Changing a minibinder against an InsJ-like helix-turn-helix protein

The target is a Paenibacillus IS150 InsJ-like helix-turn-helix protein: MTRFSTNEKIQAVMRYKKGSDSLKTIAKSIGVHHSVFSNWISQYEHHGEEAFKKGYTSYPAQIKLDVLNYMNEFGTSARETAAIFNIASHSTILSWQRSLELHGIDALRP

The starting binder has 69 residues: SRAEEIEEMVQEFEQMYRVAYIELRKANRALRHHGHHGSAEIRAERAILRAKLRPIQKIIFALWELQEQ

Structure prediction before any mutation:
């Protein structure tokens, strides 16, 4: 359940990628918190338009943190970690890691 | 109010987690990337950071549960 369609999210991300507007400016203009918009950018960079399709699996924050903590504790690569946790793409894990680093744990909530 | 106090605590612990996570990734990269056996200081810092993340996460999740009540 989202307030924004797939196309709306893609258009906002494309606007950012063109470089004419800052992340915070775009987020404010479309009415989202900048951490939510930053997550959309990260999702698009790692998964493309597929990240916003209906049926895309959204993990609870606890699961995302368990995955990231496992990776730090055992030194596994994102690819190894994705295989261990049966996550379809290692880029999903990389997007969680970036979101956490940029915006904190709240950015991992669905 | 109580709701504001809980949110302030959430923000404090989330910031603590974020900082510790970033520093842990830096320490892991330093031990791997530079090729020397790593200093005792870096390994000690890594151990402290690894030990902090799980308790802070538990606190944050408990605070989130309080916000939902």

The binder's two helices lie against a mostly helical site, where the target's nonpolar L65, L100 and I105 are bordered by polar N69, N72 and Q97 and charged E73, E101, D106 and R109. All structures and outcomes here are computed predictions, not assay results.

The first candidate makes R18→N in the binder's first helix, where arginine touches target G104 and hydrogen-bonds to the E101 backbone. With it in place, predicted binding is stronger than for the start. Asparagine keeps G104 and bonds to the I105 backbone instead, suggesting that a short polar group suits this spot, though bonds elsewhere also shift. N18 is carried forward.

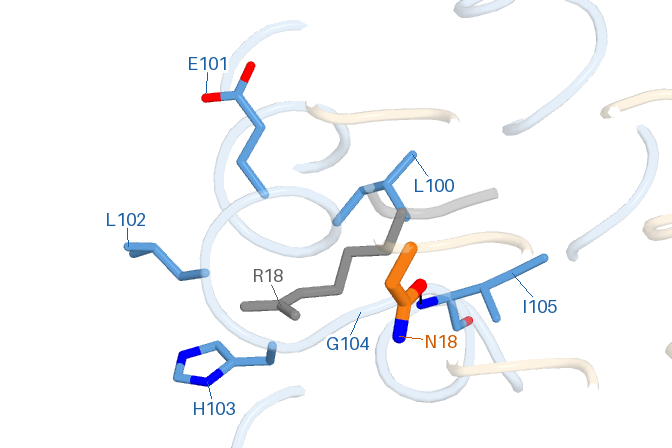
R18→N near target E101, G104 and I105, with the old side chain gray, the new one orange and target residues blue. Throughout, dashed lines are the polar contacts of just the one model drawn; the text goes by what most predictions agree on, which may be fewer bonds.

Next comes E14→L, replacing a first-helix glutamate that rests on target I105 and D106, close to the latter's negative charge. With the best design so far as the baseline, it sharply lowers predicted affinity. No reliable bound arrangement emerges, so the cause is unclear, but removing an apparent repulsion evidently need not help.

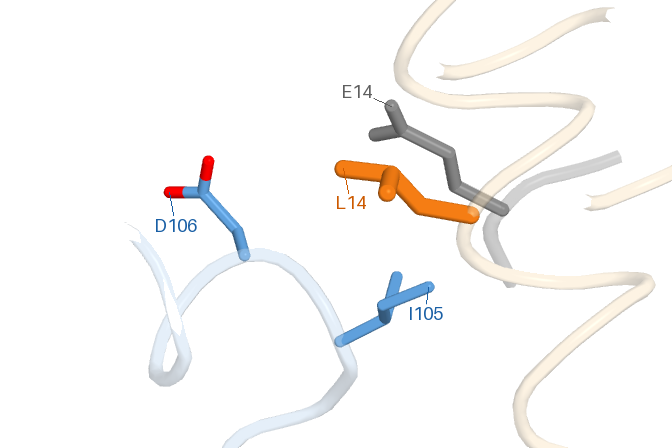
E14→L beside target I105 and D106.

In the second helix, I60→W replaces an isoleucine lying against target I105. The change greatly decreases the binder's predicted affinity. The complex cannot be modelled with confidence; tryptophan may be too bulky here.

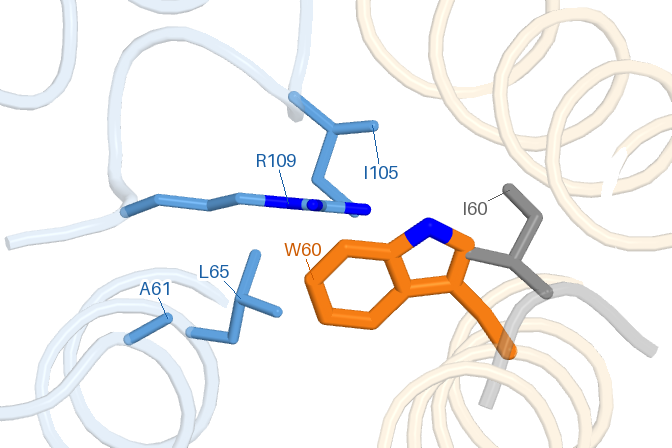
I60→W near target A61, L65, I105 and R109.

V10→L alters a first-helix residue with no lasting target contact. Predicted binding is about the same as for the best design so far. Leucine makes no lasting contact either, which probably explains the indifference. V10 stays.

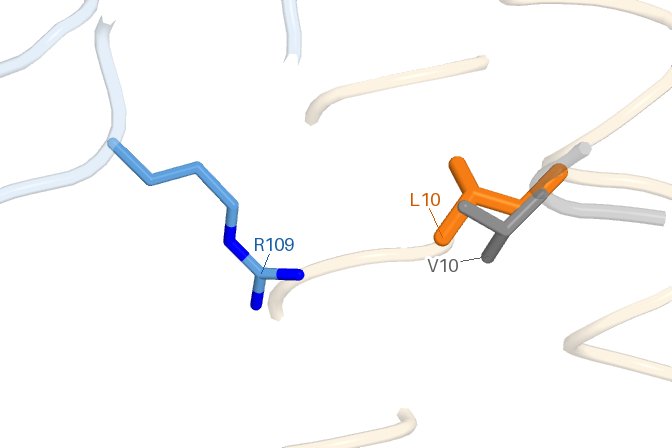
V10→L with target R109.

F61→D replaces a second-helix ring that covers target A61, Q62 and L65. Against the best design so far, it lowers predicted affinity. Aspartate retains only Q62, and new polar contacts elsewhere do not compensate. A charge is probably unwelcome on this largely nonpolar patch.

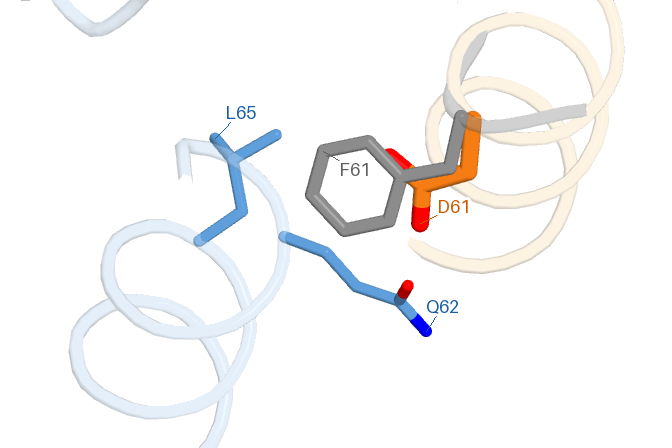
F61→D near target Q62 and L65, with the old binder laid onto the new pose.

One candidate combines N18→S, R25→H and Q57→W. Binder N18 holds the target's G104 and I105, R25 touches Q97 and forms a salt bridge with E101, and Q57 touches L65 and bonds to N69. Together the changes greatly decrease predicted affinity. No dependable pose results. Disturbed polar pairings could be responsible, but no single change can be blamed.

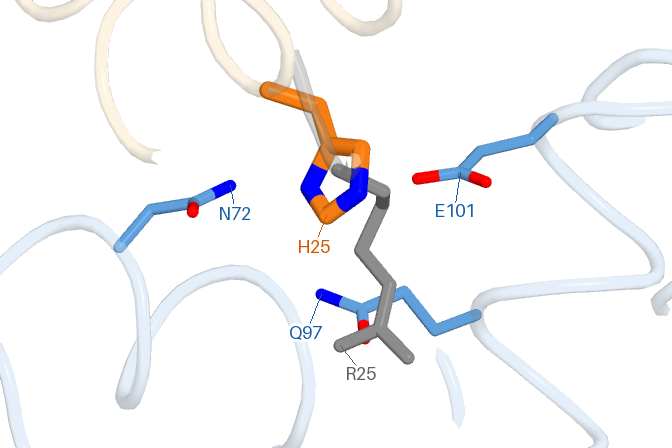
R25→H near target N72, Q97 and E101.

Another combines F61→G, Q67→A and E68→L in the second helix. Binder F61 covers target A61, Q62 and L65, while Q67 and E68 pair with target R109. Predicted binding is about level with the best design so far, which is retained. Glycine and alanine only graze the target and leucine has no stable contact, but binder E7 picks up R109, Q57 bonds to target D66, and W64 reaches target L108. These gains may offset the losses. The result also suggests that aspartate at 61 suffered from more than the missing ring.

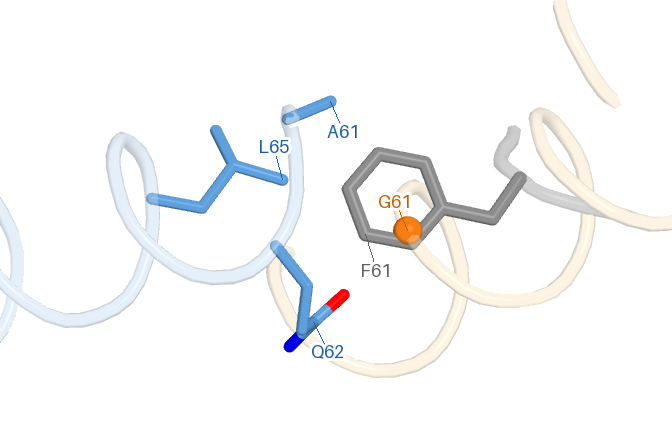
F61→G near target A61, Q62 and L65.

N18→H replaces the asparagine that touches target G104 and bonds to the I105 backbone. Relative to the best design so far, it lowers predicted affinity. Histidine touches E101 and G104 and bonds to the E101 backbone, much as arginine did. Both larger residues miss the I105 bond, which may be asparagine's advantage.

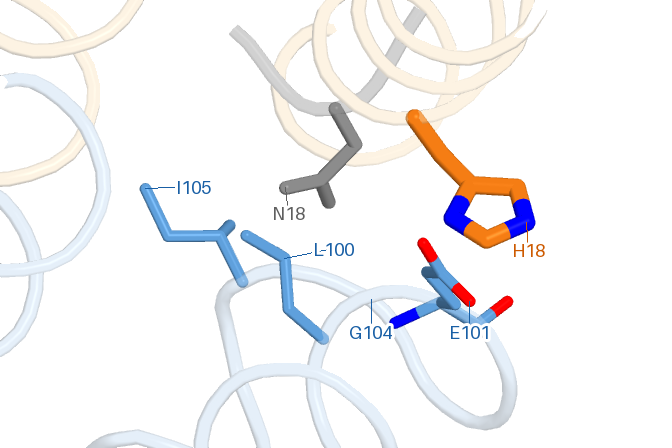
N18→H near target E101, G104 and I105.

Y17→L, R50→Y and Q67→Y come together. Binder Y17 lies on target L65 and I105, R50 touches E73 and bonds to the N72 and E73 backbone, and Q67 bonds to R109. The set greatly decreases predicted affinity. The binder has no trustworthy placement, and the three effects cannot be separated.

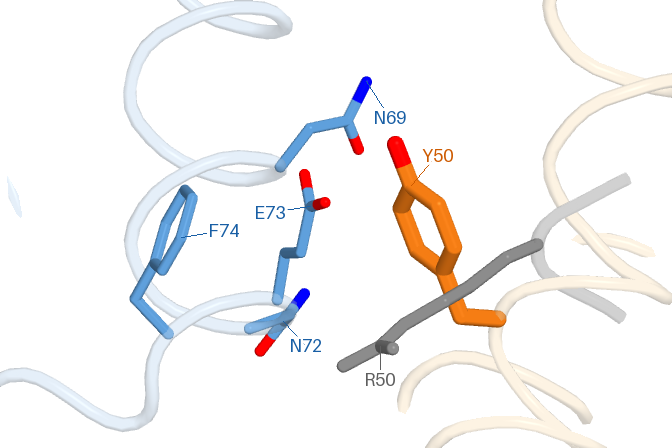
R50→Y near target N69, N72, E73 and F74.

Y21→T replaces a first-helix tyrosine resting on target L100 and E101. With threonine in place, predicted binding is weaker than for the best design so far. It makes no lasting contact, apparently being too short to reach the surface the ring covered.

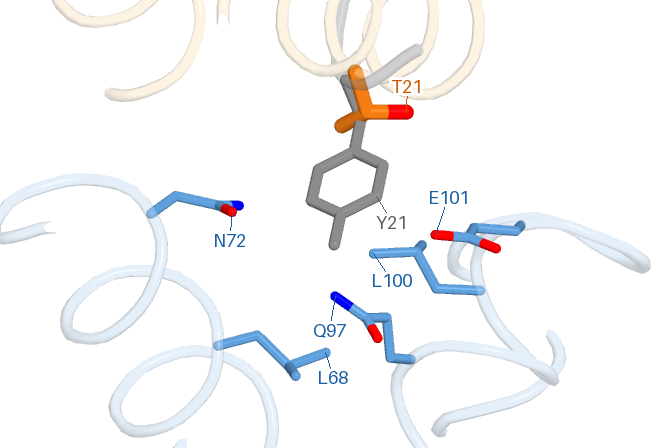
Y21→T near target Q97, L100 and E101.

E14→D shortens the binder's acid beside target I105 and D106. Compared with the best design so far, it sharply lowers predicted affinity. There is no reliable pose to inspect. Since leucine also fares badly, the position may need glutamate's length and polar tip together.

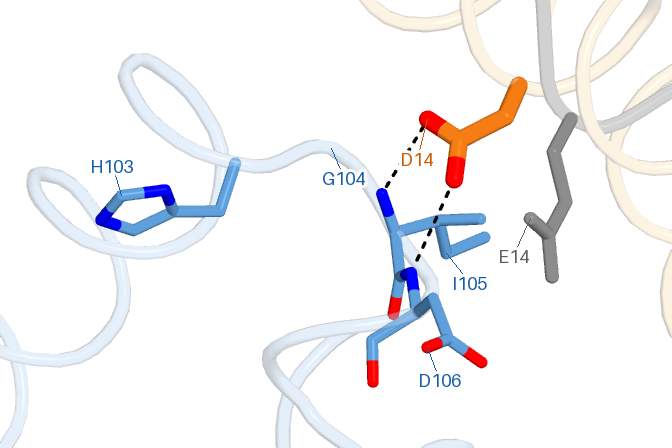
E14→D near target G104, I105 and D106.

Y17→R replaces the binder's ring on target L65 and I105. The change greatly decreases predicted affinity. The bound arrangement becomes uncertain, plausibly because a charged group is a poor substitute for a ring between nonpolar side chains.

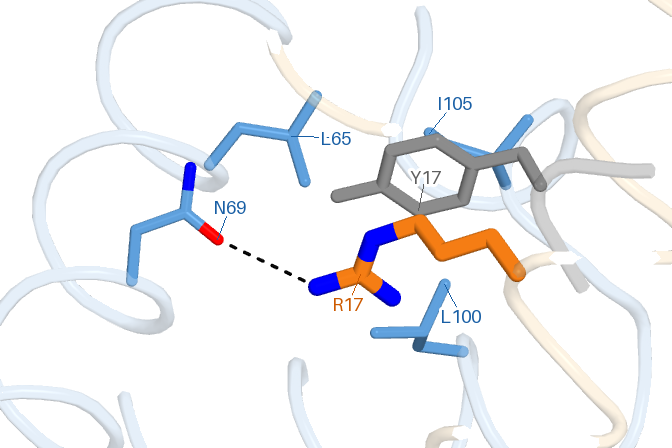
Y17→R near target L65, N69, L100 and I105.

Y17→M puts a flexible nonpolar chain in place of that same ring. Predicted binding is weaker than for the best design so far. Methionine keeps target I105 but loses L65, and binder E14 leaves target D106. Across the variants at 17, tyrosine's broad, flat shape seems to matter beyond nonpolar character.

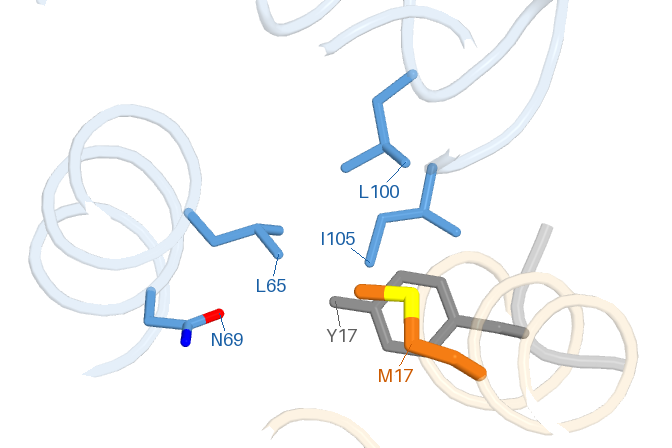
Y17→M near target L65, N69, L100 and I105.

N28→I replaces a first-helix asparagine that hydrogen-bonds to target N72. With the best design so far as the baseline, it raises predicted affinity. Isoleucine sits against N72 without that bond. A compact nonpolar contact may be worth more than a hydrogen bond for which water competes. I28 is carried forward.

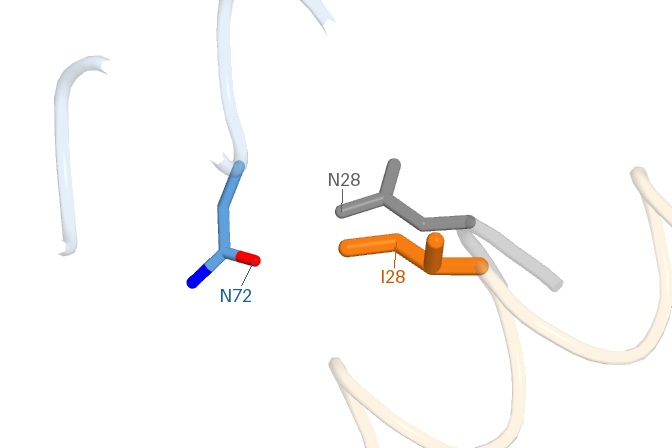
N28→I beside target N72.

The next candidate combines L24→Y and A27→L in the first helix with R46→K in the second; none of the old residues holds a stable target contact at this stage. Together they increase predicted affinity. Y24 lies on target N72 and bonds to E73, K46 brushes both, and L27 makes no lasting contact. Binder R25, R50 and W64 also gain contacts with target Q97, N69 and D106, respectively. Tyrosine's reach is a plausible contributor, but it is never tested alone. All three are carried forward.

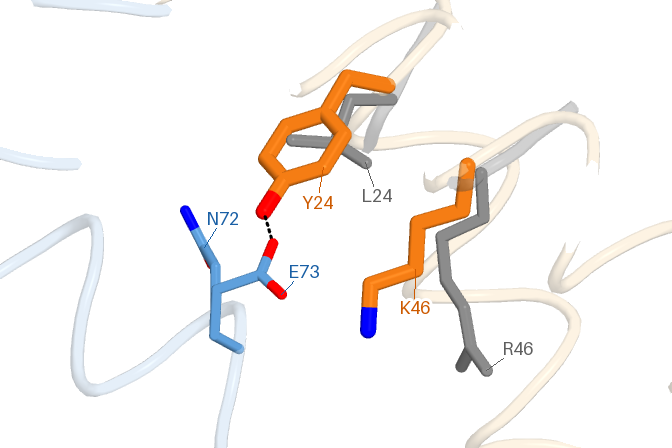
L24→Y and R46→K near target N72 and E73.

E8→A, H36→G and R50→K follow. Binder E8 and the loop residue H36 have no regular target contact, while R50 touches target N69 and E73. Predicted binding is about the same as for the best design so far, which stays. A8 and G36 remain uninvolved, and lysine gives up N69 but forms a salt bridge with E73, perhaps an even trade.

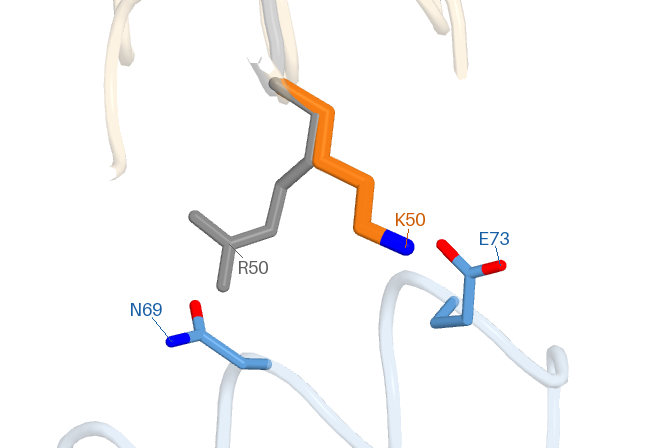
R50→K near target N69 and E73.

I28→F enlarges the binder residue resting on target N72. Against the best design so far, it sharply lowers predicted affinity. Phenylalanine touches N72 and also G75, while binder R25 loses target Q97. The ring may crowd this edge, though the contacts do not fully explain so large a drop.

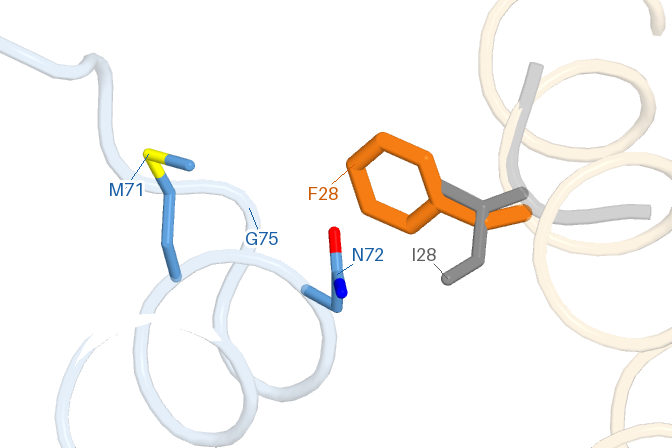
I28→F near target M71, N72 and G75.

The best design overall carries R18→N, L24→Y, A27→L, N28→I and R46→K. It has a confidently modelled interface and is predicted to bind far more strongly than the start: SRAEEIEEMVQEFEQMYNVAYIEYRKLIRALRHHGHHGSAEIRAEKAILRAKLRPIQKIIFALWELQEQ

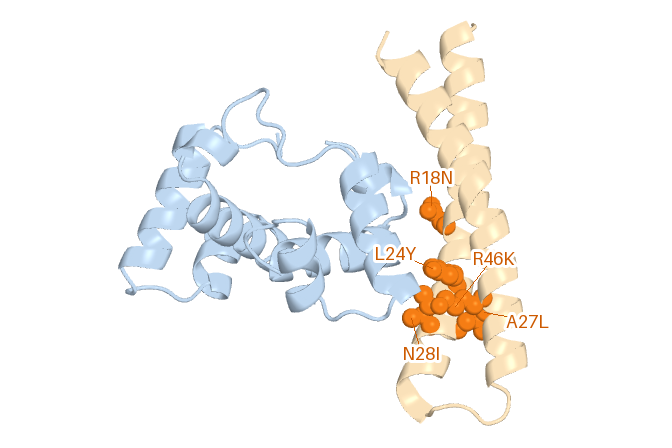
The final complex, with the target pale blue, the binder pale orange and side chains that differ from the start as orange spheres.

For this target, the predictions favor a nonpolar center with closely fitted polar edges. On the binder, they favor tyrosines at 17 and 21 over target I105 and L100, and isoleucine at 60 against I105. Around target G104 to D106, they favor asparagine at binder position 18 for its backbone bond and glutamate at 14 despite the neighboring like charge. Near target N72 and E73, they favor a compact nonpolar residue at 28, are compatible with arginine or lysine at 50, and support tyrosine at 24 as part of a group.

Binder R25 and R29 pair with target E101, and W64 spans target A61, I105 and R109, though none is tested alone. Binder F61, Q67 and E68 contact the target but appear jointly replaceable. The predictions argue against large rings at 28 or 60, arginine at 17, aspartate at 61, larger residues at 18, and giving up the tyrosines at 17 and 21 or the glutamate at 14.